Side chains at the surface of a DUF6285 protein

A lone cysteine, set in a helix, marks the site studied here on a DUF6285 domain-containing protein. The binder is a miniprotein of 64 residues. All structures and binding verdicts come from computation, and no experiment supports them.

Target: MQDRPDIAELLEAVAAFLREQVVPATEGQVAFHARVAANTLDIVRREVQLGPVAQSNELARLHALLGPGAPSDLSEANRLLCARMAEGALDPATPGLLDHLRQTTRDKLAVDQPGYAAGTKKKED

Starting design: MENIEEIFDEKFLSAIKNMLKEFIEAGNYSAAEKLEEIIASLLPKEQREVFSKWFEKQFEALKQ

Computed backbone of the complex, before any changes:
Amino acid sequence: MQDRPDIAELLEAVAAFLREQVVPATEGQVAFHARVAANTLDIVRREVQLGPVAQSNELARLHALLGPGAPSDLSEANRLLCARMAEGALDPATPGLLDHLRQTTRDKLAVDQPGYAAGTKKKED
Amino acid sequence: MENIEEIFDEKFLSAIKNMLKEFIEAGNYSAAEKLEEIIASLLPKEQREVFSKWFEKQFEALKQ
């Protein structure tokens, strides 16, 4: 349950300060580390904004794959998924399995590197 | 654990490689790296290095 919408705004404000004031006013290692810090704050902001919905959707997909009695804890559900894949009880033809793995990958990427999450931006070096 | 086939059977290894290939062909190398992280996080700690080494081999081969 999330009731702190101002956390994302605070993170955005500090990242903007670093980029707009600190980076231009500094150079060398200080400017580099300020840019890295701003990028890290954006990752944390996106985790706050996107993470809860992505985790809820991941669990729903896991329950569809694992069937009745699937664990309600996300970590336990993922361990069961892995065990069934390793035993061959779920295989690549299982409806939704590969798409679940693809979607989980995209969701995690949207937090870490959103320019690459949908494949709509050119790669950066 | 020294053999990737003790972790996943050949059908799953091929499916993982095909998903990796899909991301590489789309030019989305960051998604390819994230796919490795997702699958490795499902594994017991002792299996992760074996999987990661196998995955890196496939990734490097497909990037060329």
């Amino acid at each position: 349950m999330q009731d702190r919408p101002d956390i994302a705004e605070l993170l955005e404000a500090v990242a903007a300060f670093l980029r707009e004031q600190v980076v231009p006013a500094t150079e060398g290692q200080v400017a580099f580390h300020a840019r890295v810090a701003a990028n890290t704050l954006d990752i944390v902001r996106r985790e706050v904004q996107l993470g809860p919905v992505a985790q809820s959707n991941e669990l729903a997909r896991l329950h569809a794959l694992l069937g009745p009695g699937a664990p309600s804890d996300l970590s336990e559900a993922n361990r069961l998924l892995c065990a069934r894949m390793a035993e061959g009880a779920l295989d690549p033809a299982t409806p939704g399995l590969l798409d679940h793995l693809r979607q989980t990958t995209r969701d995690k990427l949207a937090v870490d590197q959103p320019g690459y999450a949908a494949g709509t931006k050119k790669k950066e070096d | 654990m020294e053999n990737i086939e003790e972790i996943f059977d050949e059908k799953f290894l091929s499916a993982i490689k095909n998903m990796l290939k899909e991301f590489i062909e789309a030019g989305n190398y960051s998604a390819a790296e994230k796919l490795e992280e997702i699958i490795a996080s499902l594994l017991p700690k002792e299996q992760r290095e074996v999987f990661s080494k196998w995955f890196e081999k496939q990734f490097e081969a497909l990037k060329q």

Every replacement is in the binder, and each design is built on and compared with the current lead. At first that is the starting design, which the model cannot place reliably on the target.

What follows from E22D in the binder's second helix and L35V in its third? Result: The design is less likely to bind, by the model. Both side chains get shorter, but neither version docks convincingly, so contacts cannot explain the difference.

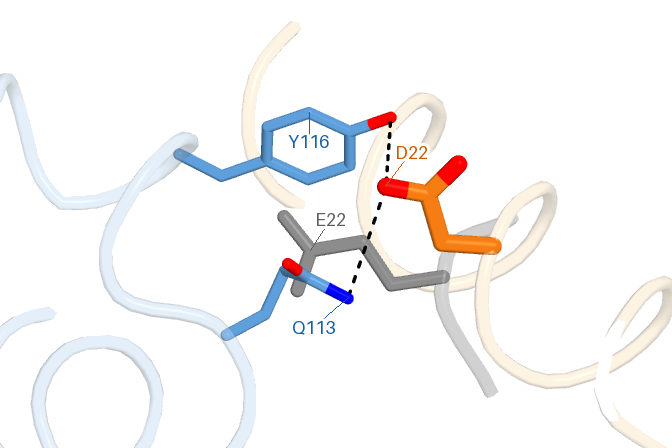
E22D near target Q113 and Y116, with the old binder laid onto the new pose; close-ups show old side chains in gray, new ones in orange and target residues in blue. Each close-up shows one of several predicted models, with close polar atoms joined by dashes; some don't hold up in repeat predictions, and the text doesn't count them.

How do L35F and L42M, both in the third helix, compare? Result: Binding becomes far more likely, by the model, and this is the new lead. A definite pose appears, with M42 against target N78 and C82 and F35 grazing target L101 and T105. Flexible methionine plausibly fits well beside the cysteine, but the gain belongs to the pair.

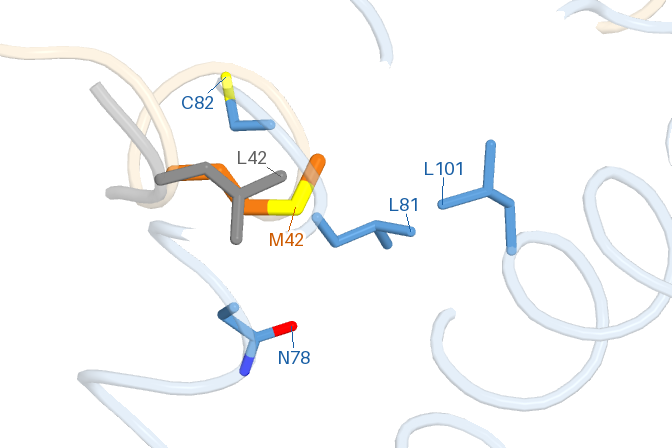
L42M with target N78, L81, C82 and L101.

What does A31I do in the third helix? Result: The model rates it less likely to bind. Alanine only brushes target T105 and L109, whereas isoleucine rests against both, and binder S30 also settles on L109. The added contact does not explain the loss, though extra bulk may disturb how the helix sits.

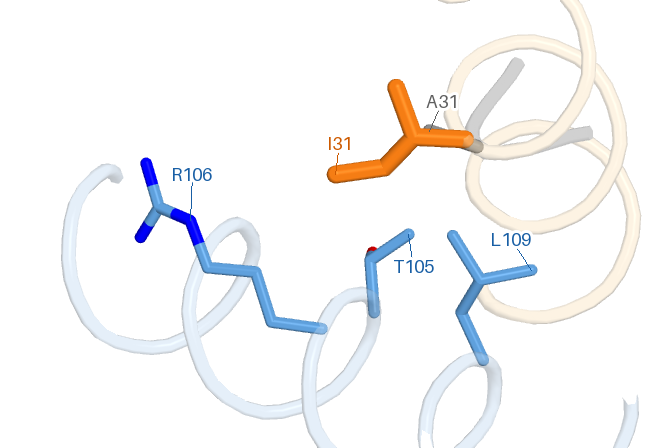
A31I with target T105, R106 and L109.

What about M19K in the second helix together with F35M? Result: Predicted binding is much less likely, and no reliable pose remains. In the lead, M19 lies on target L98 and R102. Lysine would bring positive charge beside a leucine and an arginine, a plausible penalty, but the ring at 35 disappears at the same time.

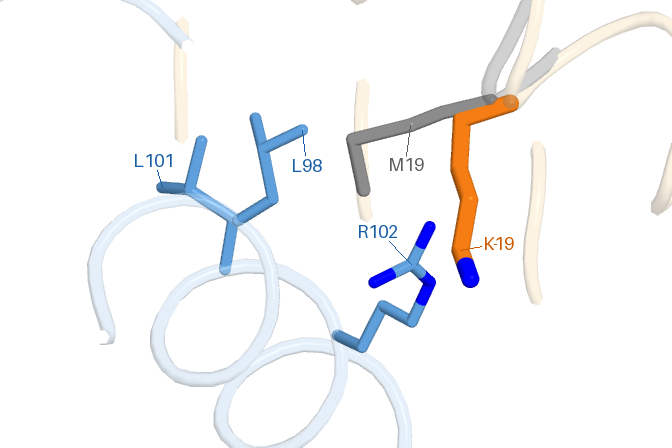
M19K, laid onto the earlier pose, with target L98, L101 and R102.

How does F8Y, in a loop, fare with A31V? Result: By the model, this design is far less likely to bind. F8 had covered target M85 and A86, and now the binder cannot be placed with confidence. Either a hydroxyl on that nonpolar patch or a branched side chain at 31 could be responsible.

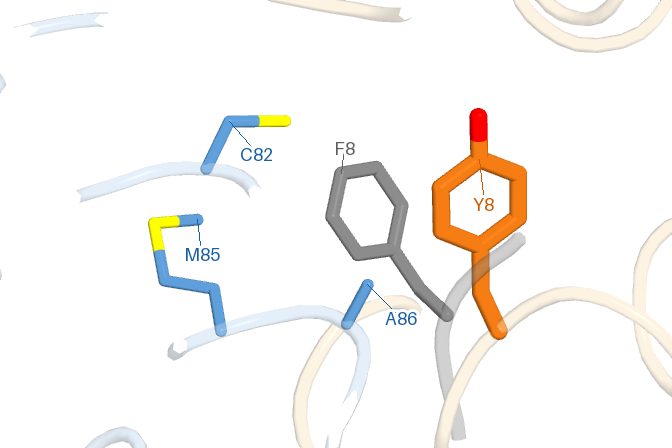
F8Y, laid onto the earlier pose, with target C82, M85 and A86.

What happens with A31Y and F35L? Result: The computed likelihood of binding falls sharply. Tyrosine reaches target T105, R106 and L109, while L35 keeps a faint touch on T105 and loses L101. Enlarging 31 again accompanies a loss, although the smaller residue at 35 may share the blame.

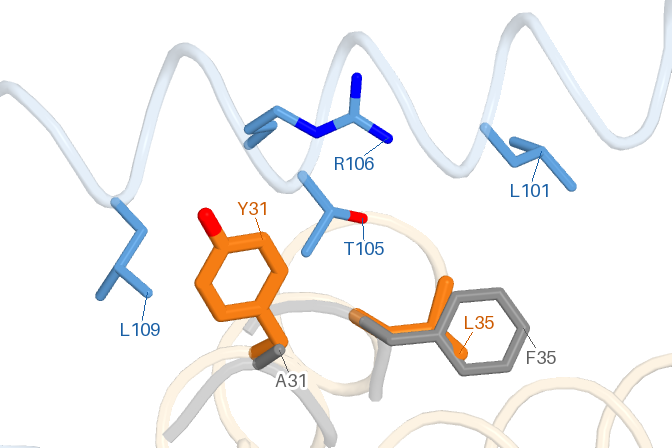
A31Y and F35L with target L101, T105, R106 and L109.

What is the effect of E22D with I38A in the third helix? Result: Binding is less likely, by the model. The shorter aspartate loses the salt bridge from E22 to target R102. Alanine keeps target T104 and K108 but gives up T105, where binder F35 now rests. Binder E37 also comes near the like-charged target D112, so several costs are possible.

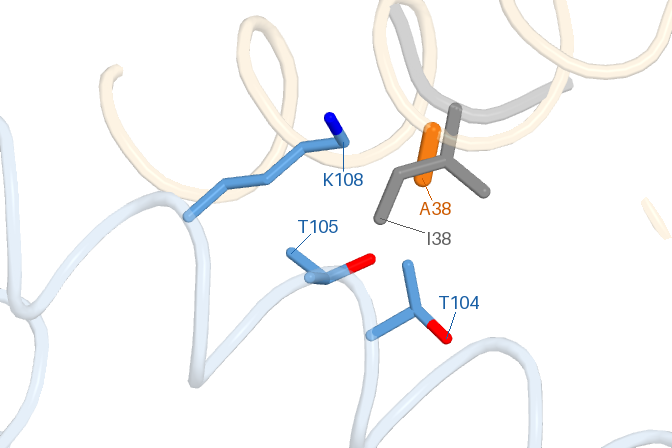
I38A with target T104, T105 and K108.

Where do A15L, in the second helix, and F35K lead? Result: The model finds binding far less likely and offers no dependable pose. A15 had sat against target P92. Leucine may crowd that spot, or lysine may be unwelcome beside the nonpolar target L101.

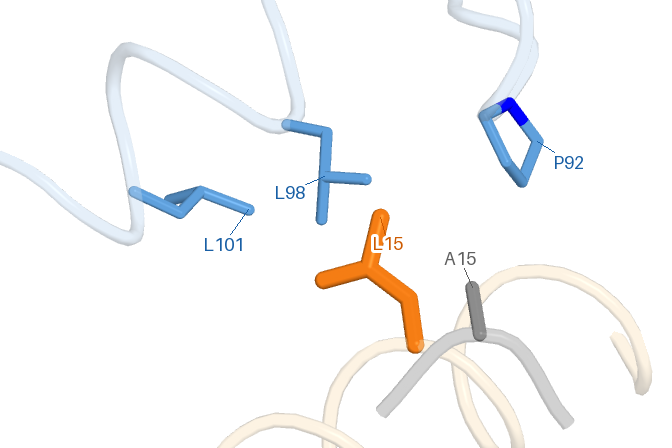
A15L with target P92, L98 and L101.

How do K11A in the second helix and K34Q in the third perform? Result: This design is predicted to be less likely to bind. A11 still meets target P92. Q34 preserves lysine's contacts with target T105, K108 and L109 but loses the salt bridge to D112, while binder N28 gains target Y116. The missing charge pair is a reasonable suspect, though both lysines change together.

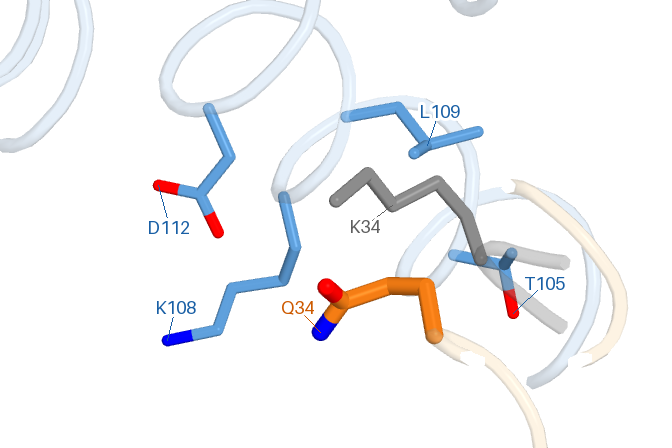
K34Q with target T105, K108, L109 and D112.

What does M42Y do alone? Result: It makes binding less likely, by the model. Tyrosine meets the same target residues as methionine, N78 and C82, and binder F23 gains target T105. The contacts show no clear defect; a rigid ring may simply fit less well than a flexible chain.

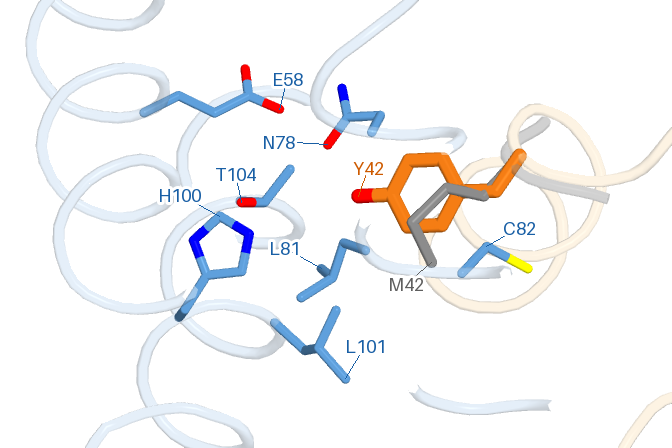
M42Y with target N78, L81, C82 and L101.

And I38R? Result: Binding is much less likely in the model. Arginine forms a salt bridge with target E58 and keeps T104, but leaves T105 and K108, and binder F12 loses target L90. The new charge pair apparently cannot make up for isoleucine's compact fit against the target helix.

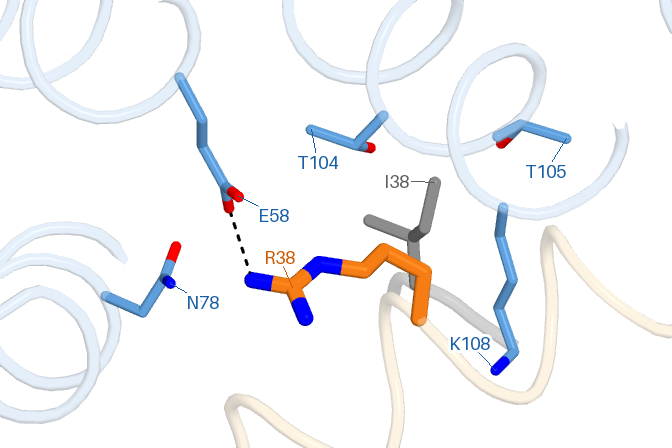
I38R with target E58, T104, T105 and K108.

What comes of F12G in the second helix? Result: The model judges the design far less likely to bind. The ring had spanned target M85, L90, D91, P92 and L97, and without it there is no credible pose. Glycine removes that largely nonpolar contact and may also loosen the helix.

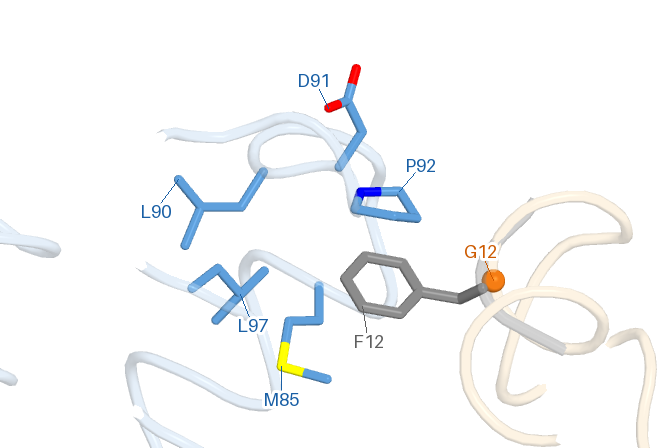
F12G, laid onto the earlier pose, with target M85, L90, D91, P92 and L97.

How does A15Y combine with I38L? Result: The predicted chance of binding drops steeply, and the pose becomes uncertain. Tyrosine is much larger than the alanine facing target P92, while leucine moves the branch point of the side chain lying on target T104, T105 and K108. Their effects cannot be separated.

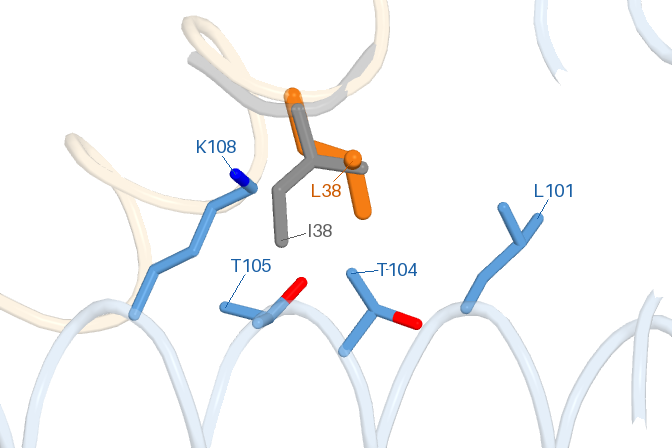
I38L with target L101, T104, T105 and K108.

What does M42F show? Result: This design is far less likely to bind, by the model. Phenylalanine still contacts target N78 and C82, and binder F35 sits more fully on target L101, so contacts alone do not account for it. Since both rings trail methionine, shape seems a likelier problem than tyrosine's hydroxyl.

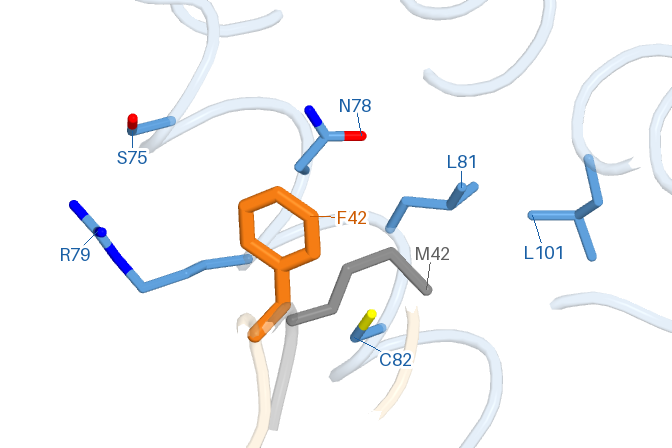
M42F with target N78, L81, C82 and L101.

What is the effect of S30A in the third helix? Result: The design is more likely to bind, by the model, and becomes the current lead. Serine hardly reached target L109, whereas alanine rests on target Y116. A methyl group suits an aromatic neighbor, and alanine also favors helices; either may help.

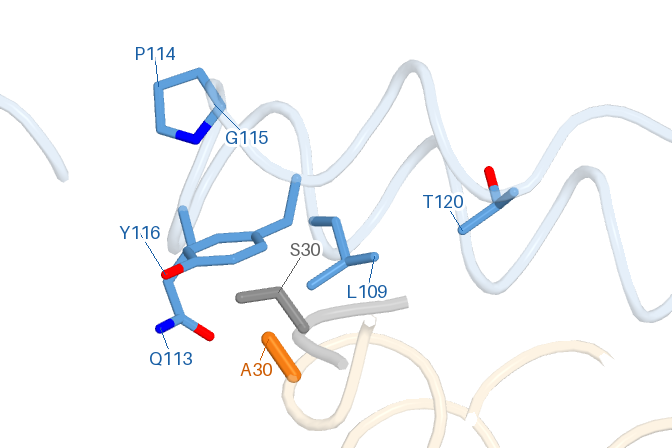
S30A with target L109, Q113 and Y116.

What follows from E22W with A30G? Result: Modelled binding becomes far less likely, with no trustworthy pose. Tryptophan cannot form the salt bridge to target R102, and glycine lacks the methyl group that met target Y116. Either loss could matter.

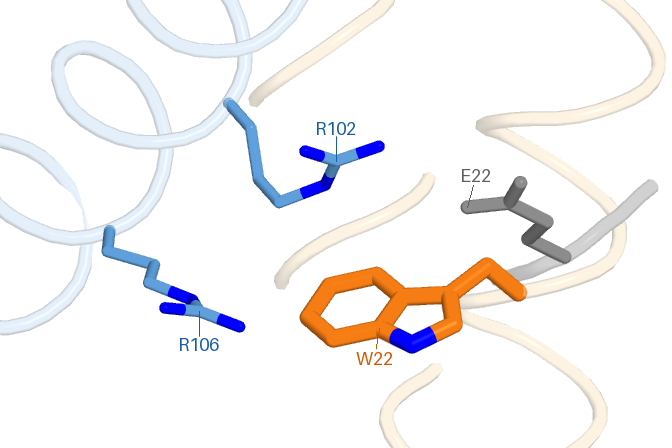
E22W with target R102 and R106.

How does A15I fare alone? Result: It is much less likely to bind, by the model. Isoleucine adds target L98 to alanine's contact with P92, and binder M19 gains target L101. However, binder K11 loses its salt bridge to target D91, and binder F12 loses that residue too. In this pose, the extra bulk seems to disturb the neighbors' fit.

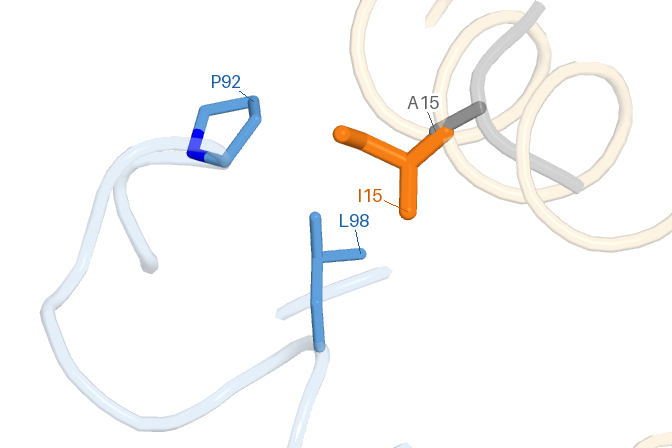
A15I with target P92 and L98.

What if A15I comes with D9S, in the loop before the second helix? Result: The model finds this design more likely to bind, and it takes over as the lead. D9 only skimmed target G88, whereas S9 hydrogen-bonds to the backbone of target A86. The pose shifts, and I15 nestles among target M85, L90, D91, P92 and L97. Binder F8 leaves target M85 and A86, F12 gains A86, and K11 trades its salt bridge for packing on target G88 and D91.

Only D9S separates this design from the previous one, so serine appears to permit a pose that accommodates isoleucine. Its value without I15 is untested.

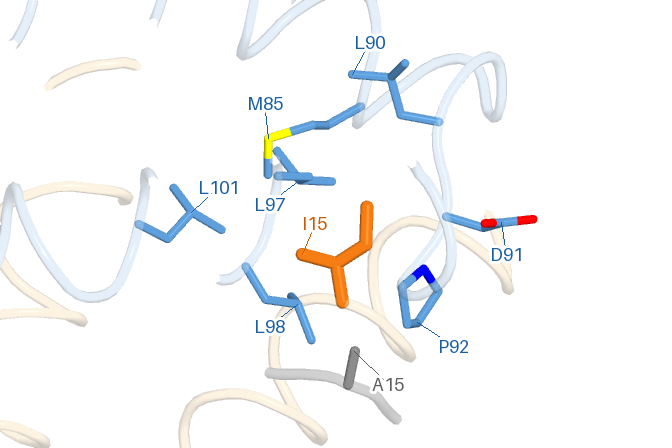
A15I with target M85, L90, D91, P92 and L97.

What does K11I change? Result: The design is about equally likely to bind, by the model, and the current lead stays. Isoleucine lies on target G88 and D91 just as lysine did, suggesting that charge here matters little in this pose. Binder N18 gains target L98, while S14 loses target P92 and I15 loses target L90.

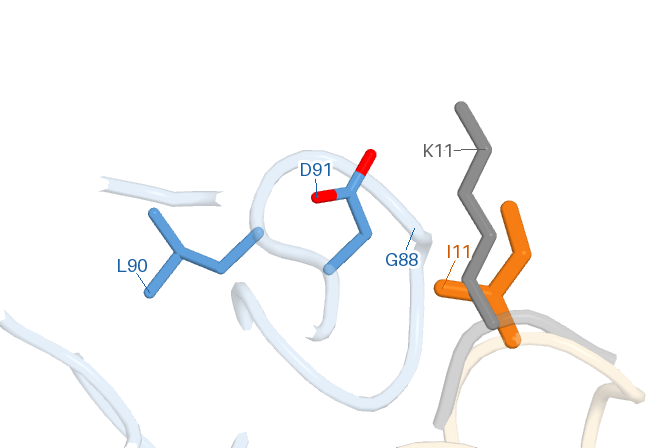
K11I with target G88, L90 and D91.

The best design overall carries D9S, A15I, S30A, L35F and L42M. By the model, it is far more likely to bind than the starting design, and its interface is predicted with confidence.

Final design: MENIEEIFSEKFLSIIKNMLKEFIEAGNYAAAEKFEEIIASMLPKEQREVFSKWFEKQFEALKQ

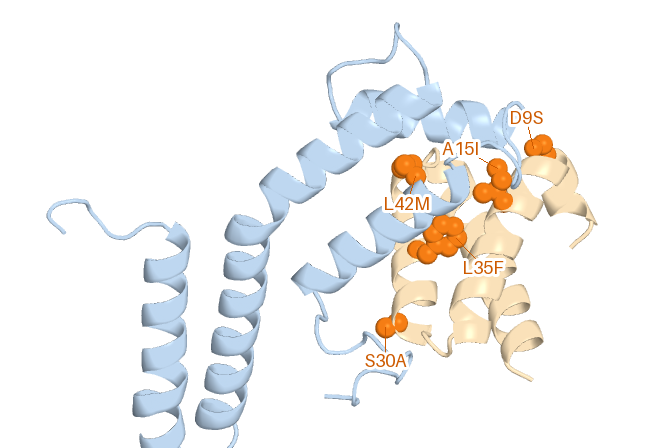
The final complex, with the target in pale blue, the binder in pale orange and side chains that differ from the start as orange spheres.

The predictions favor a binder that lays nonpolar side chains along the target's helices and adjoining loop. Binder F12 covers target M85 and A86, and I15 fills the patch around target P92, provided S9 accompanies it. Binder M19 and F35 meet target L101, and compact I38 lies on target T104, T105 and K108. Flexible methionine at 42 suits target N78 and C82, while alanine serves at 30, beside target Y116, and at 31. Two salt bridges appear worth keeping, binder E22 to target R102 and binder K34 to target D112, although neither was removed alone.

The predictions argue against glycine at 12, isoleucine at 31, arginine at 38, aromatic rings at 42, and enlarging 15 with D9 still in place. Lysine at 19 or 35 and glycine at 30 are also suspect, but appear only in pairs. On this surface, added contacts alone are a poor guide to predicted binding.